# A minibinder for a bacterial outer membrane β-barrel protein

The starting design was a 94-residue helical minibinder lying across strands, loops and a helical stretch of a bacterial outer membrane protein containing a β-barrel domain. All structures and binding effects here were computed, and none was measured.

Target: MKKLILIFLLFLCYNVYGQSSAAAIKLGIFNPGASDAGFIIGYEGGKYIDENFNFGWSIDWFRKNFVDKTLANSFNEIYGIEESLNELRASTNLYDFPIMMNITAKIPVAPRSKIYATGAVGIDVLIIDYRNFENPENSELKGAFDFSWRIGAGFAYNIGARSELLLEIDYNQSEPSWTYEVDVQPVGKKTFERRYDMSGFMFRAGFRFYY

Starting binder: GLSEEERRRKILDLLKELIAKFKGMKDKPAQRDFYENLTFGLIDDVFKKEPEDFKEAVKDVFKEFEKEVEDEGSKDKEVKELLEIVRAKFKEAS

The two are predicted to dock like this:
Amino acid sequence: MKKLILIFLLFLCYNVYGQSSAAAIKLGIFNPGASDAGFIIGYEGGKYIDENFNFGWSIDWFRKNFVDKTLANSFNEIYGIEESLNELRASTNLYDFPIMMNITAKIPVAPRSKIYATGAVGIDVLIIDYRNFENPENSELKGAFDFSWRIGAGFAYNIGARSELLLEIDYNQSEPSWTYEVDVQPVGKKTFERRYDMSGFMFRAGFRFYY
Amino acid sequence: GLSEEERRRKILDLLKELIAKFKGMKDKPAQRDFYENLTFGLIDDVFKKEPEDFKEAVKDVFKEFEKEVEDEGSKDKEVKELLEIVRAKFKEAS
Repeated sequence: MKKLILIFLLFLCYNVYGQSSAAAIKLGIFNPGASDAGFIIGYEGGKYIDENFNFGWSIDWFRKNFVDKTLANSFNEIYGIEESLNELRASTNLYDFPIMMNITAKIPVAPRSKIYATGAVGIDVLIIDYRNFENPENSELKGAFDFSWRIGAGFAYNIGARSELLLEIDYNQSEPSWTYEVDVQPVGKKTFERRYDMSGFMFRAGFRFYY
Repeated sequence: GLSEEERRRKILDLLKELIAKFKGMKDKPAQRDFYENLTFGLIDDVFKKEPEDFKEAVKDVFKEFEKEVEDEGSKDKEVKELLEIVRAKFKEAS
């Protein structure tokens, strides 16, 4: 994790050094089909041709923690005193990392105000953190990836010569999956698939800076 | 502390709770997978640590669940898949 943060920071420095560059931070809520709505934060870097047309890349981090406290209480009644271990046993974390290339086109509609449309394609990396039943401190990670696309529209408001506030709604499409095999007598091995619909709407606010 | 019979009863009740939550979480696959994973972990833990009479009690919970699924005429693929996996786990332990 720390090495990935360092690589990300180095990439930010490269973008700041370039001419005709833009960077943005966006955060908000993402409601994928596979889980309840959760928090999403993302970073965009890239270039602009003029004030109304940007292209670049993005990386987002979605996280949803789910804890069933009723279940944790049931574990406490059976397995005794270590409430923190039983809460871990009754929890899971879902992490989603869209990595995309994007294009944004804007139309001025009033002084300092633009509406815009955005489109993106890339990959989506899903990681689900399961807890080992006997030793809940141990994580058992499962991951998958899929192609992803996204479309969105928003509103940009200039708050300075080189800065904008953003309000955006997006639709993201992705469905990562993995398979596993189980011996099922008398048939033998049988393959099962788990599909995770990471498609849904995002509602985000952001800040973009041109440099 | 819990007597041994109280502990076993609570484990069976917990198993029933997990199955019910799994069945009811059709629209949220990640959360449904969470309950499924715990169900399998609990079965494995019981079969590793408990005597044969309690293992049979666990099997009886799933026989009742399977009957409920049939009586309801459920077409939920993941419930049927869970039952297939559980039957395989029970046969491996025999």

Binder helix 1 ran along target L71, F75 and I78, with salt bridges to target D68 and E77. Helix 2 formed the center, setting F34, Y35 and L38 against a largely hydrophobic surface while D33 and E36 paired with target R194. Helix 4 covered target Y180, V182 and F192.

Each variant was built on, and compared with, the best design so far, called the incumbent. Residues belong to the binder unless labeled as the target's.

## 1. R7Y and L38F

R7Y with L38F was predicted to be severely damaging. Y7 in helix 1 packed against target I78, which arginine had only grazed. In helix 2, F38 kept the leucine's contacts with target F75, R89 and F133 and added L71 and A90. The extra packing does not explain the result, although E81 lost its salt bridge to target R194.

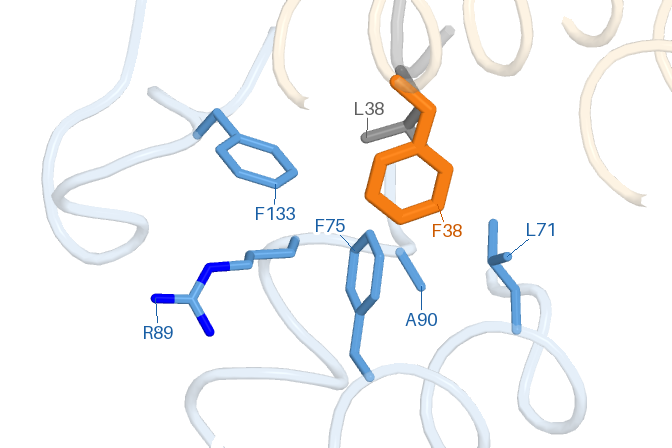
L38F beside target L71, F75, R89, A90 and F133, with the old side chain gray, the new one orange and target residues blue. Only one of the repeated predictions is pictured each time, with dashes for its possible hydrogen bonds; the text goes by what most predictions agree on, which may be fewer bonds.

## 2. L2M, L18Y, D33N and G41P

With L2M, L18Y, D33N and G41P, computed binding went down sharply. No reliable placement of the binder emerged. N33 removed the charge that had paired with target R194, and Y18 added bulk where leucine had met target L71. Proline at 41 may also have disrupted helix 2, but the causes could not be separated.

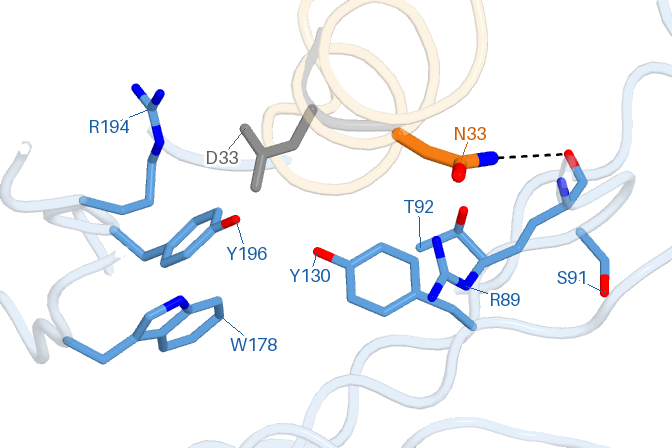
D33N with target S91, T92, Y130, R194 and Y196.

## 3. L14Q, D33A, E84F and K91F

L14Q, D33A, E84F and K91F were predicted to destabilize the complex greatly. The binder shifted, and none of the new side chains held a lasting contact. Gone were the packing of L14 against target F75 and I78 and the salt bridges from D33 and E84 to target R194 and K190. Polar glutamine plausibly suited that hydrophobic patch poorly.

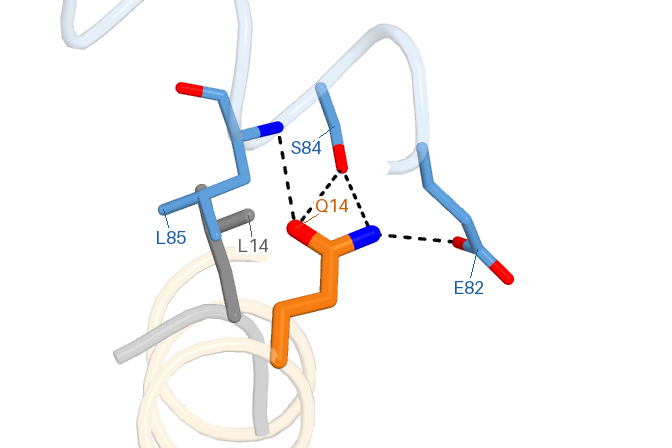
L14Q near target E82, S84 and L85, with the old binder laid onto the new pose.

## 4. P29D, F34L and E81L

The modelled interface deteriorated badly with P29D, F34L and E81L. The binding position became uncertain. Previously, P29 had touched target A34, F34 had spanned target F66, L71 and A90 through T92, and E81 had paired with target R194. Loop, center and helix 4 all changed together, so no single mutation could be blamed.

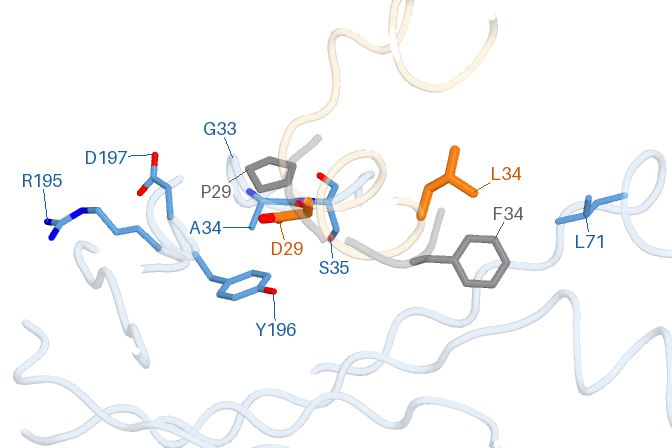
F34L and P29D near target A34, S35, L71 and Y196, with the variant laid onto the earlier design's pose.

## 5. L2E and K21E

L2E with K21E was computed to be unfavorable. K21 in helix 1 had formed a salt bridge with target D68, whereas E21 made no stable contact. E2 brushed target E77, which lost its pairing with K10. Both mutations put acids near target acids, suggesting charge repulsion.

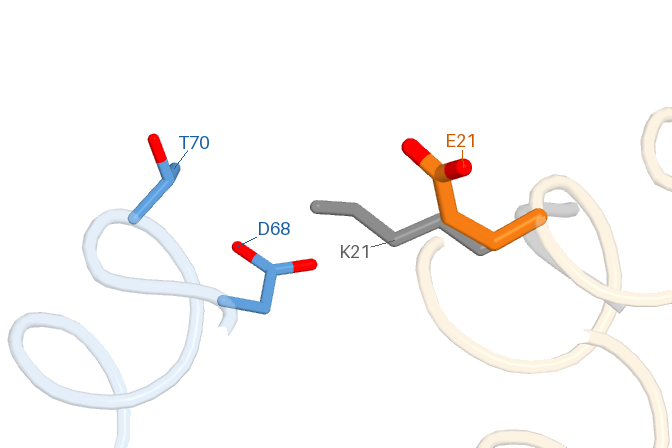
K21E with target D68 and T70.

## 6. E17D, F34Q, L38F and L42Q

Computed binding fell steeply with E17D, F34Q, L38F and L42Q. The shorter D17 lost the hydrogen bond to target S74. Q34 hydrogen-bonded to the backbone of target F66 and A90 but gave up L71. F38 traded target R89 for L71, and Q42 moved from target F133 to F75. Placing polar amides on this hydrophobic face may have cost more than the new bonds returned.

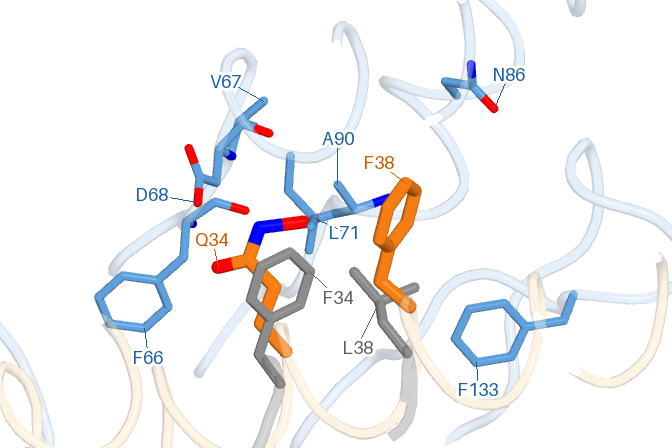
F34Q and L38F with target F66, L71, A90 and F133.

## 7. L2V and Y35M

L2V with Y35M was predicted to be highly damaging. The binder could not be placed with confidence. L2 had been peripheral, whereas Y35 had packed against target F66 and L71 and hydrogen-bonded to D68. Methionine has neither ring nor hydroxyl, making it the likelier cause.

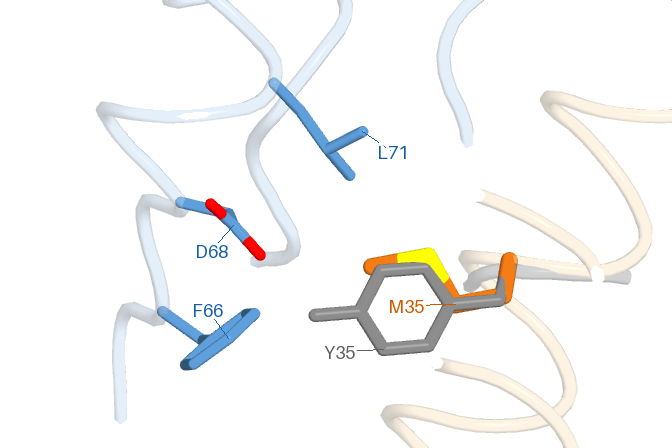
Y35M with target F66, D68 and L71.

## 8. E17S and F34L

E17S with F34L was predicted to be tolerated, leaving the incumbent in place. S17 lost the hydrogen bond to target S74. L34 no longer reached target L71 but still covered F66 and A90 through T92. Position 34 apparently did not need a ring, so F34L alone was unlikely to explain variant 4.

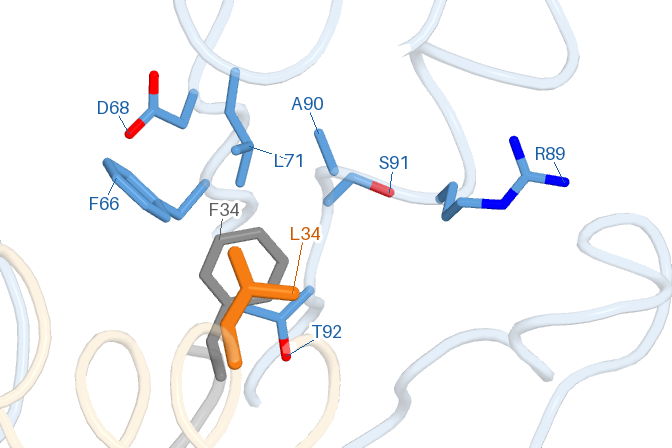
F34L with target F66, L71, A90, S91 and T92.

## 9. A30I and N37H

The modelled interface improved with A30I and N37H, and this variant became the incumbent. Near the start of helix 2, I30 kept the backbone hydrogen bond to target A34 and reached L94, I128 and Y196, apparently filling hydrophobic space that alanine had left open. H37 stayed against target Y130 and added a hydrogen bond to the backbone of R131. Either or both may have helped.

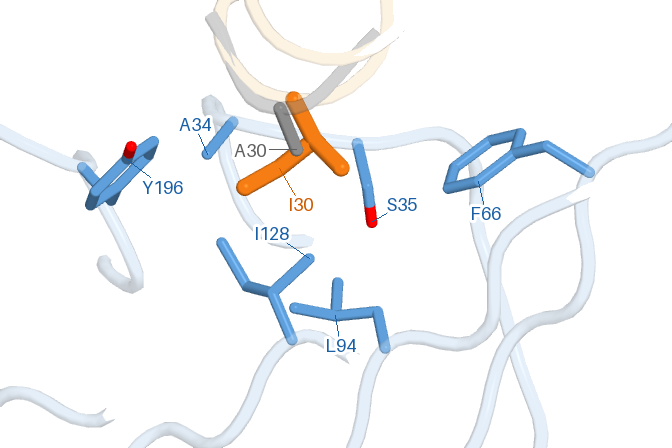
A30I with target A34, L94, I128 and Y196.

## 10. L2H, L38W and E81D

L2H, L38W and E81D were computed to be strongly unfavorable. Peripheral H2 made no lasting contact, and the shorter D81 lost the salt bridge to target R194. W38 retained the leucine's partners, added target R131 and hydrogen-bonded to the backbone of R89. However, I30 lost its backbone bond to target A34, so the larger ring may have disturbed the seating of helix 2.

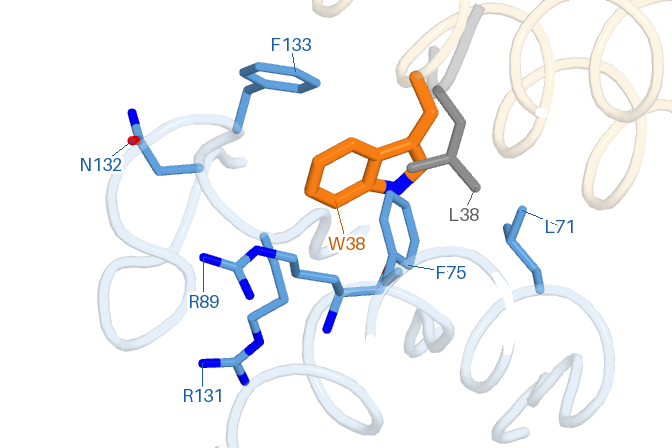
L38W with target F75, R89, R131 and F133.

## 11. L14V, F34M and E78Q

Computed binding went up with L14V, F34M and E78Q, which were all carried forward. V14 kept target I78 but released F75. Flexible M34 covered target A90 through T92 and regained F66, which phenylalanine had stopped touching in the incumbent. In helix 4, Q78 packed against target R194, where glutamate had made no stable contact. Their individual contributions were unresolved.

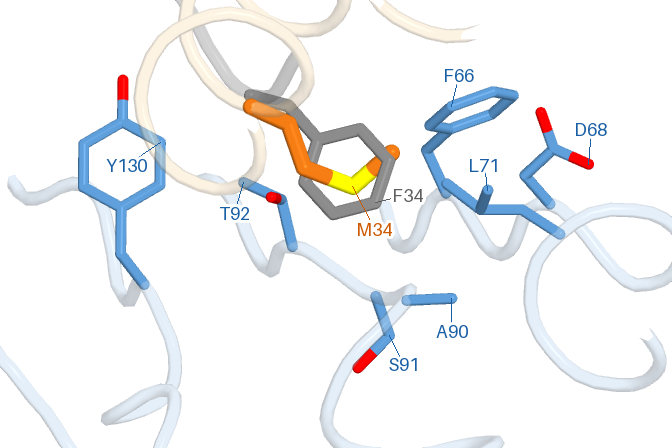
F34M with target F66, A90, S91 and T92.

## 12. D33S, L42F and D45H

D33S, L42F and D45H were predicted to destabilize the complex. S33 gave up the salt bridge to target R194 and hydrogen-bonded to Y130. F42 spread from target F133 onto F75 and Y79, while H45 replaced a like-charge approach to target E134 with a hydrogen bond. These local gains leave the result unexplained, though L2, R7 and K10 lost packing contacts.

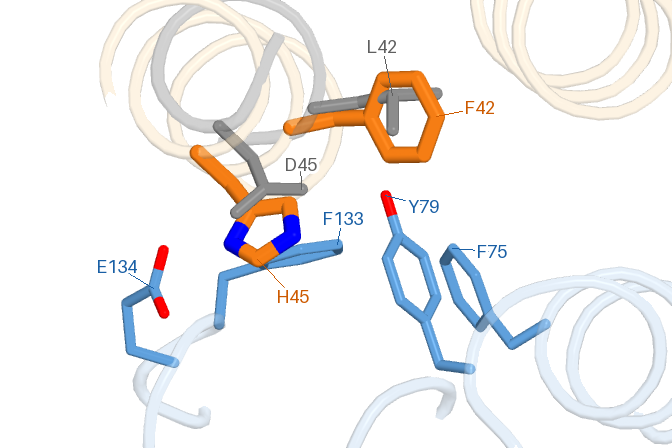
D45H and L42F with target F75, Y79, F133 and E134.

## 13. K28W and D33T

K28W with D33T left computed binding about level, and neither was kept. The loop lysine had only skimmed the target, whereas W28 lay against target R194 and Y196. T33 lost the salt bridge to target R194 but kept the hydrogen bond to Y196 and touched Y130. I30 slipped off target I128 and Y196, perhaps offsetting the gains.

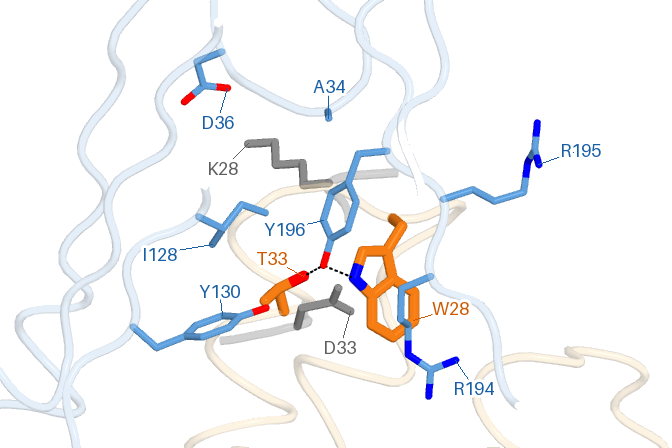
D33T and K28W with target Y130, R194 and Y196.

## 14. Q31L, D45H and E84L

The modelled interface deteriorated with Q31L, D45H and E84L. L31 stayed on target F66 but could not hydrogen-bond to D36. L84 exchanged the salt bridge to target K190 for packing on V184 and F192. H45 bonded to target E134 in place of Y79. L2, R7 and K10 lost the same contacts as in variant 12, casting suspicion on the shared D45H.

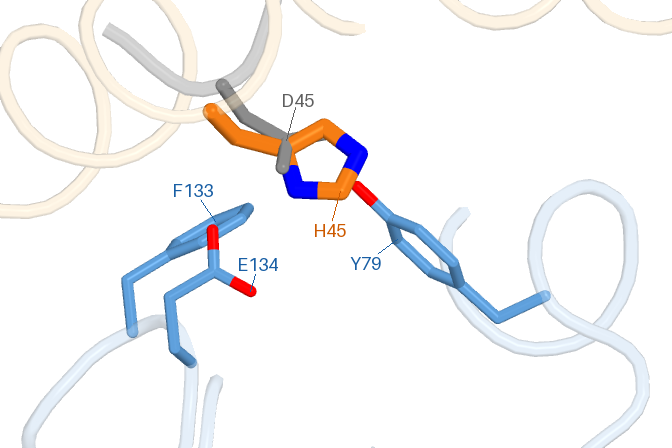
D45H with target Y79, F133 and E134.

## 15. D27K, P29K, D33S and E84I

D27K, P29K, D33S and E84I were predicted to be advantageous and gave a new incumbent. K27 merely brushed target R195 and K29 kept the contact with A34, but the unchanged K28 between them gained a salt bridge to target E175, suggesting a rearranged loop. S33 lost the pairing with target R194 but packed against Y130 and still hydrogen-bonded to Y196. I84 traded the salt bridge to target K190 for hydrophobic contact with V184.

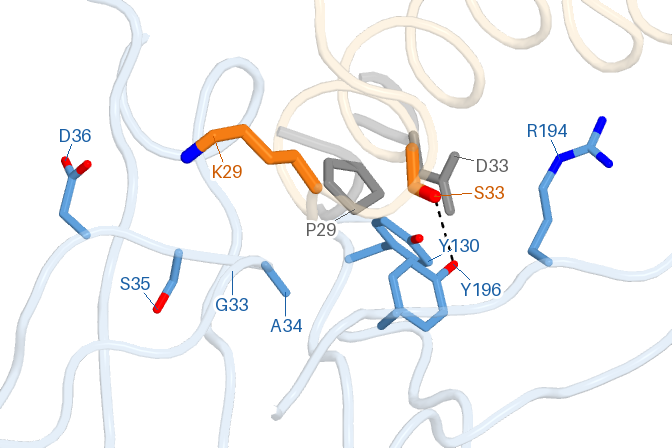
D33S and P29K with target A34, Y130, R194 and Y196.

## 16. V14S and E36I

V14S with E36I was computed to be unfavorable. Small, polar S14 scarcely reached target I78, against which valine had packed. I36 still touched target R194 but could not form the glutamate's salt bridge, and Q78 lost contact with that arginine. Either loss could have mattered.

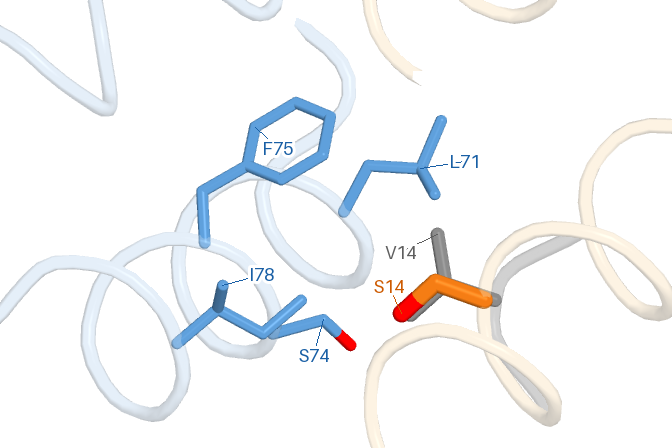
V14S with target L71, S74, F75 and I78.

## The final design

Variant 15 was the best overall, with a confidently modelled interface and far better predicted binding than the start. It carried L14V, D27K, P29K, A30I, D33S, F34M, N37H, E78Q and E84I.

Final binder: GLSEEERRRKILDVLKELIAKFKGMKKKKIQRSMYEHLTFGLIDDVFKKEPEDFKEAVKDVFKEFEKEVEDEGSKDKQVKELLIIVRAKFKEAS

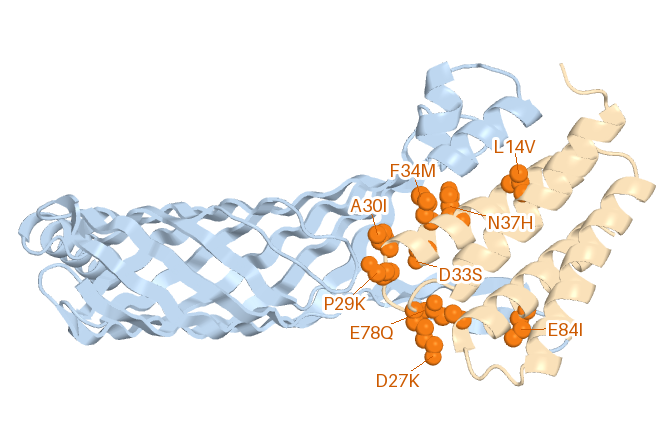
The final complex, with the target pale blue, the binder pale orange and side chains that differ from the start as orange spheres.

## What the target wants

Because mutations always came in groups, these preferences are inferences. Helix 2 carried the center of the interface. There the predictions favored isoleucine at 30 against target L94, I128 and Y196, a hydrophobic side chain such as methionine at 34, tyrosine at 35 for target D68 and L71, histidine at 37 by target Y130, and leucine at 38. Position 33 could do without its charge when serine or threonine kept the hydrogen bond to target Y196.

On the flanks, the predictions favored hydrophobic residues at 14 for target I78 and at 84 and 85 for target V184, V182 and F192. They also favored complementary charges: lysines at 10, 21 and 28 for target E77, D68 and E175, and glutamates at 36 and 81 for target R194.

Changes to avoid, each seen only in variants with poorer predicted binding, were aromatics at 38, polar residues at 14, glutamine at 34, histidine at 45, glutamate at 21, and replacement of Y35, E36 or E81. Added contacts alone did not ensure a better prediction.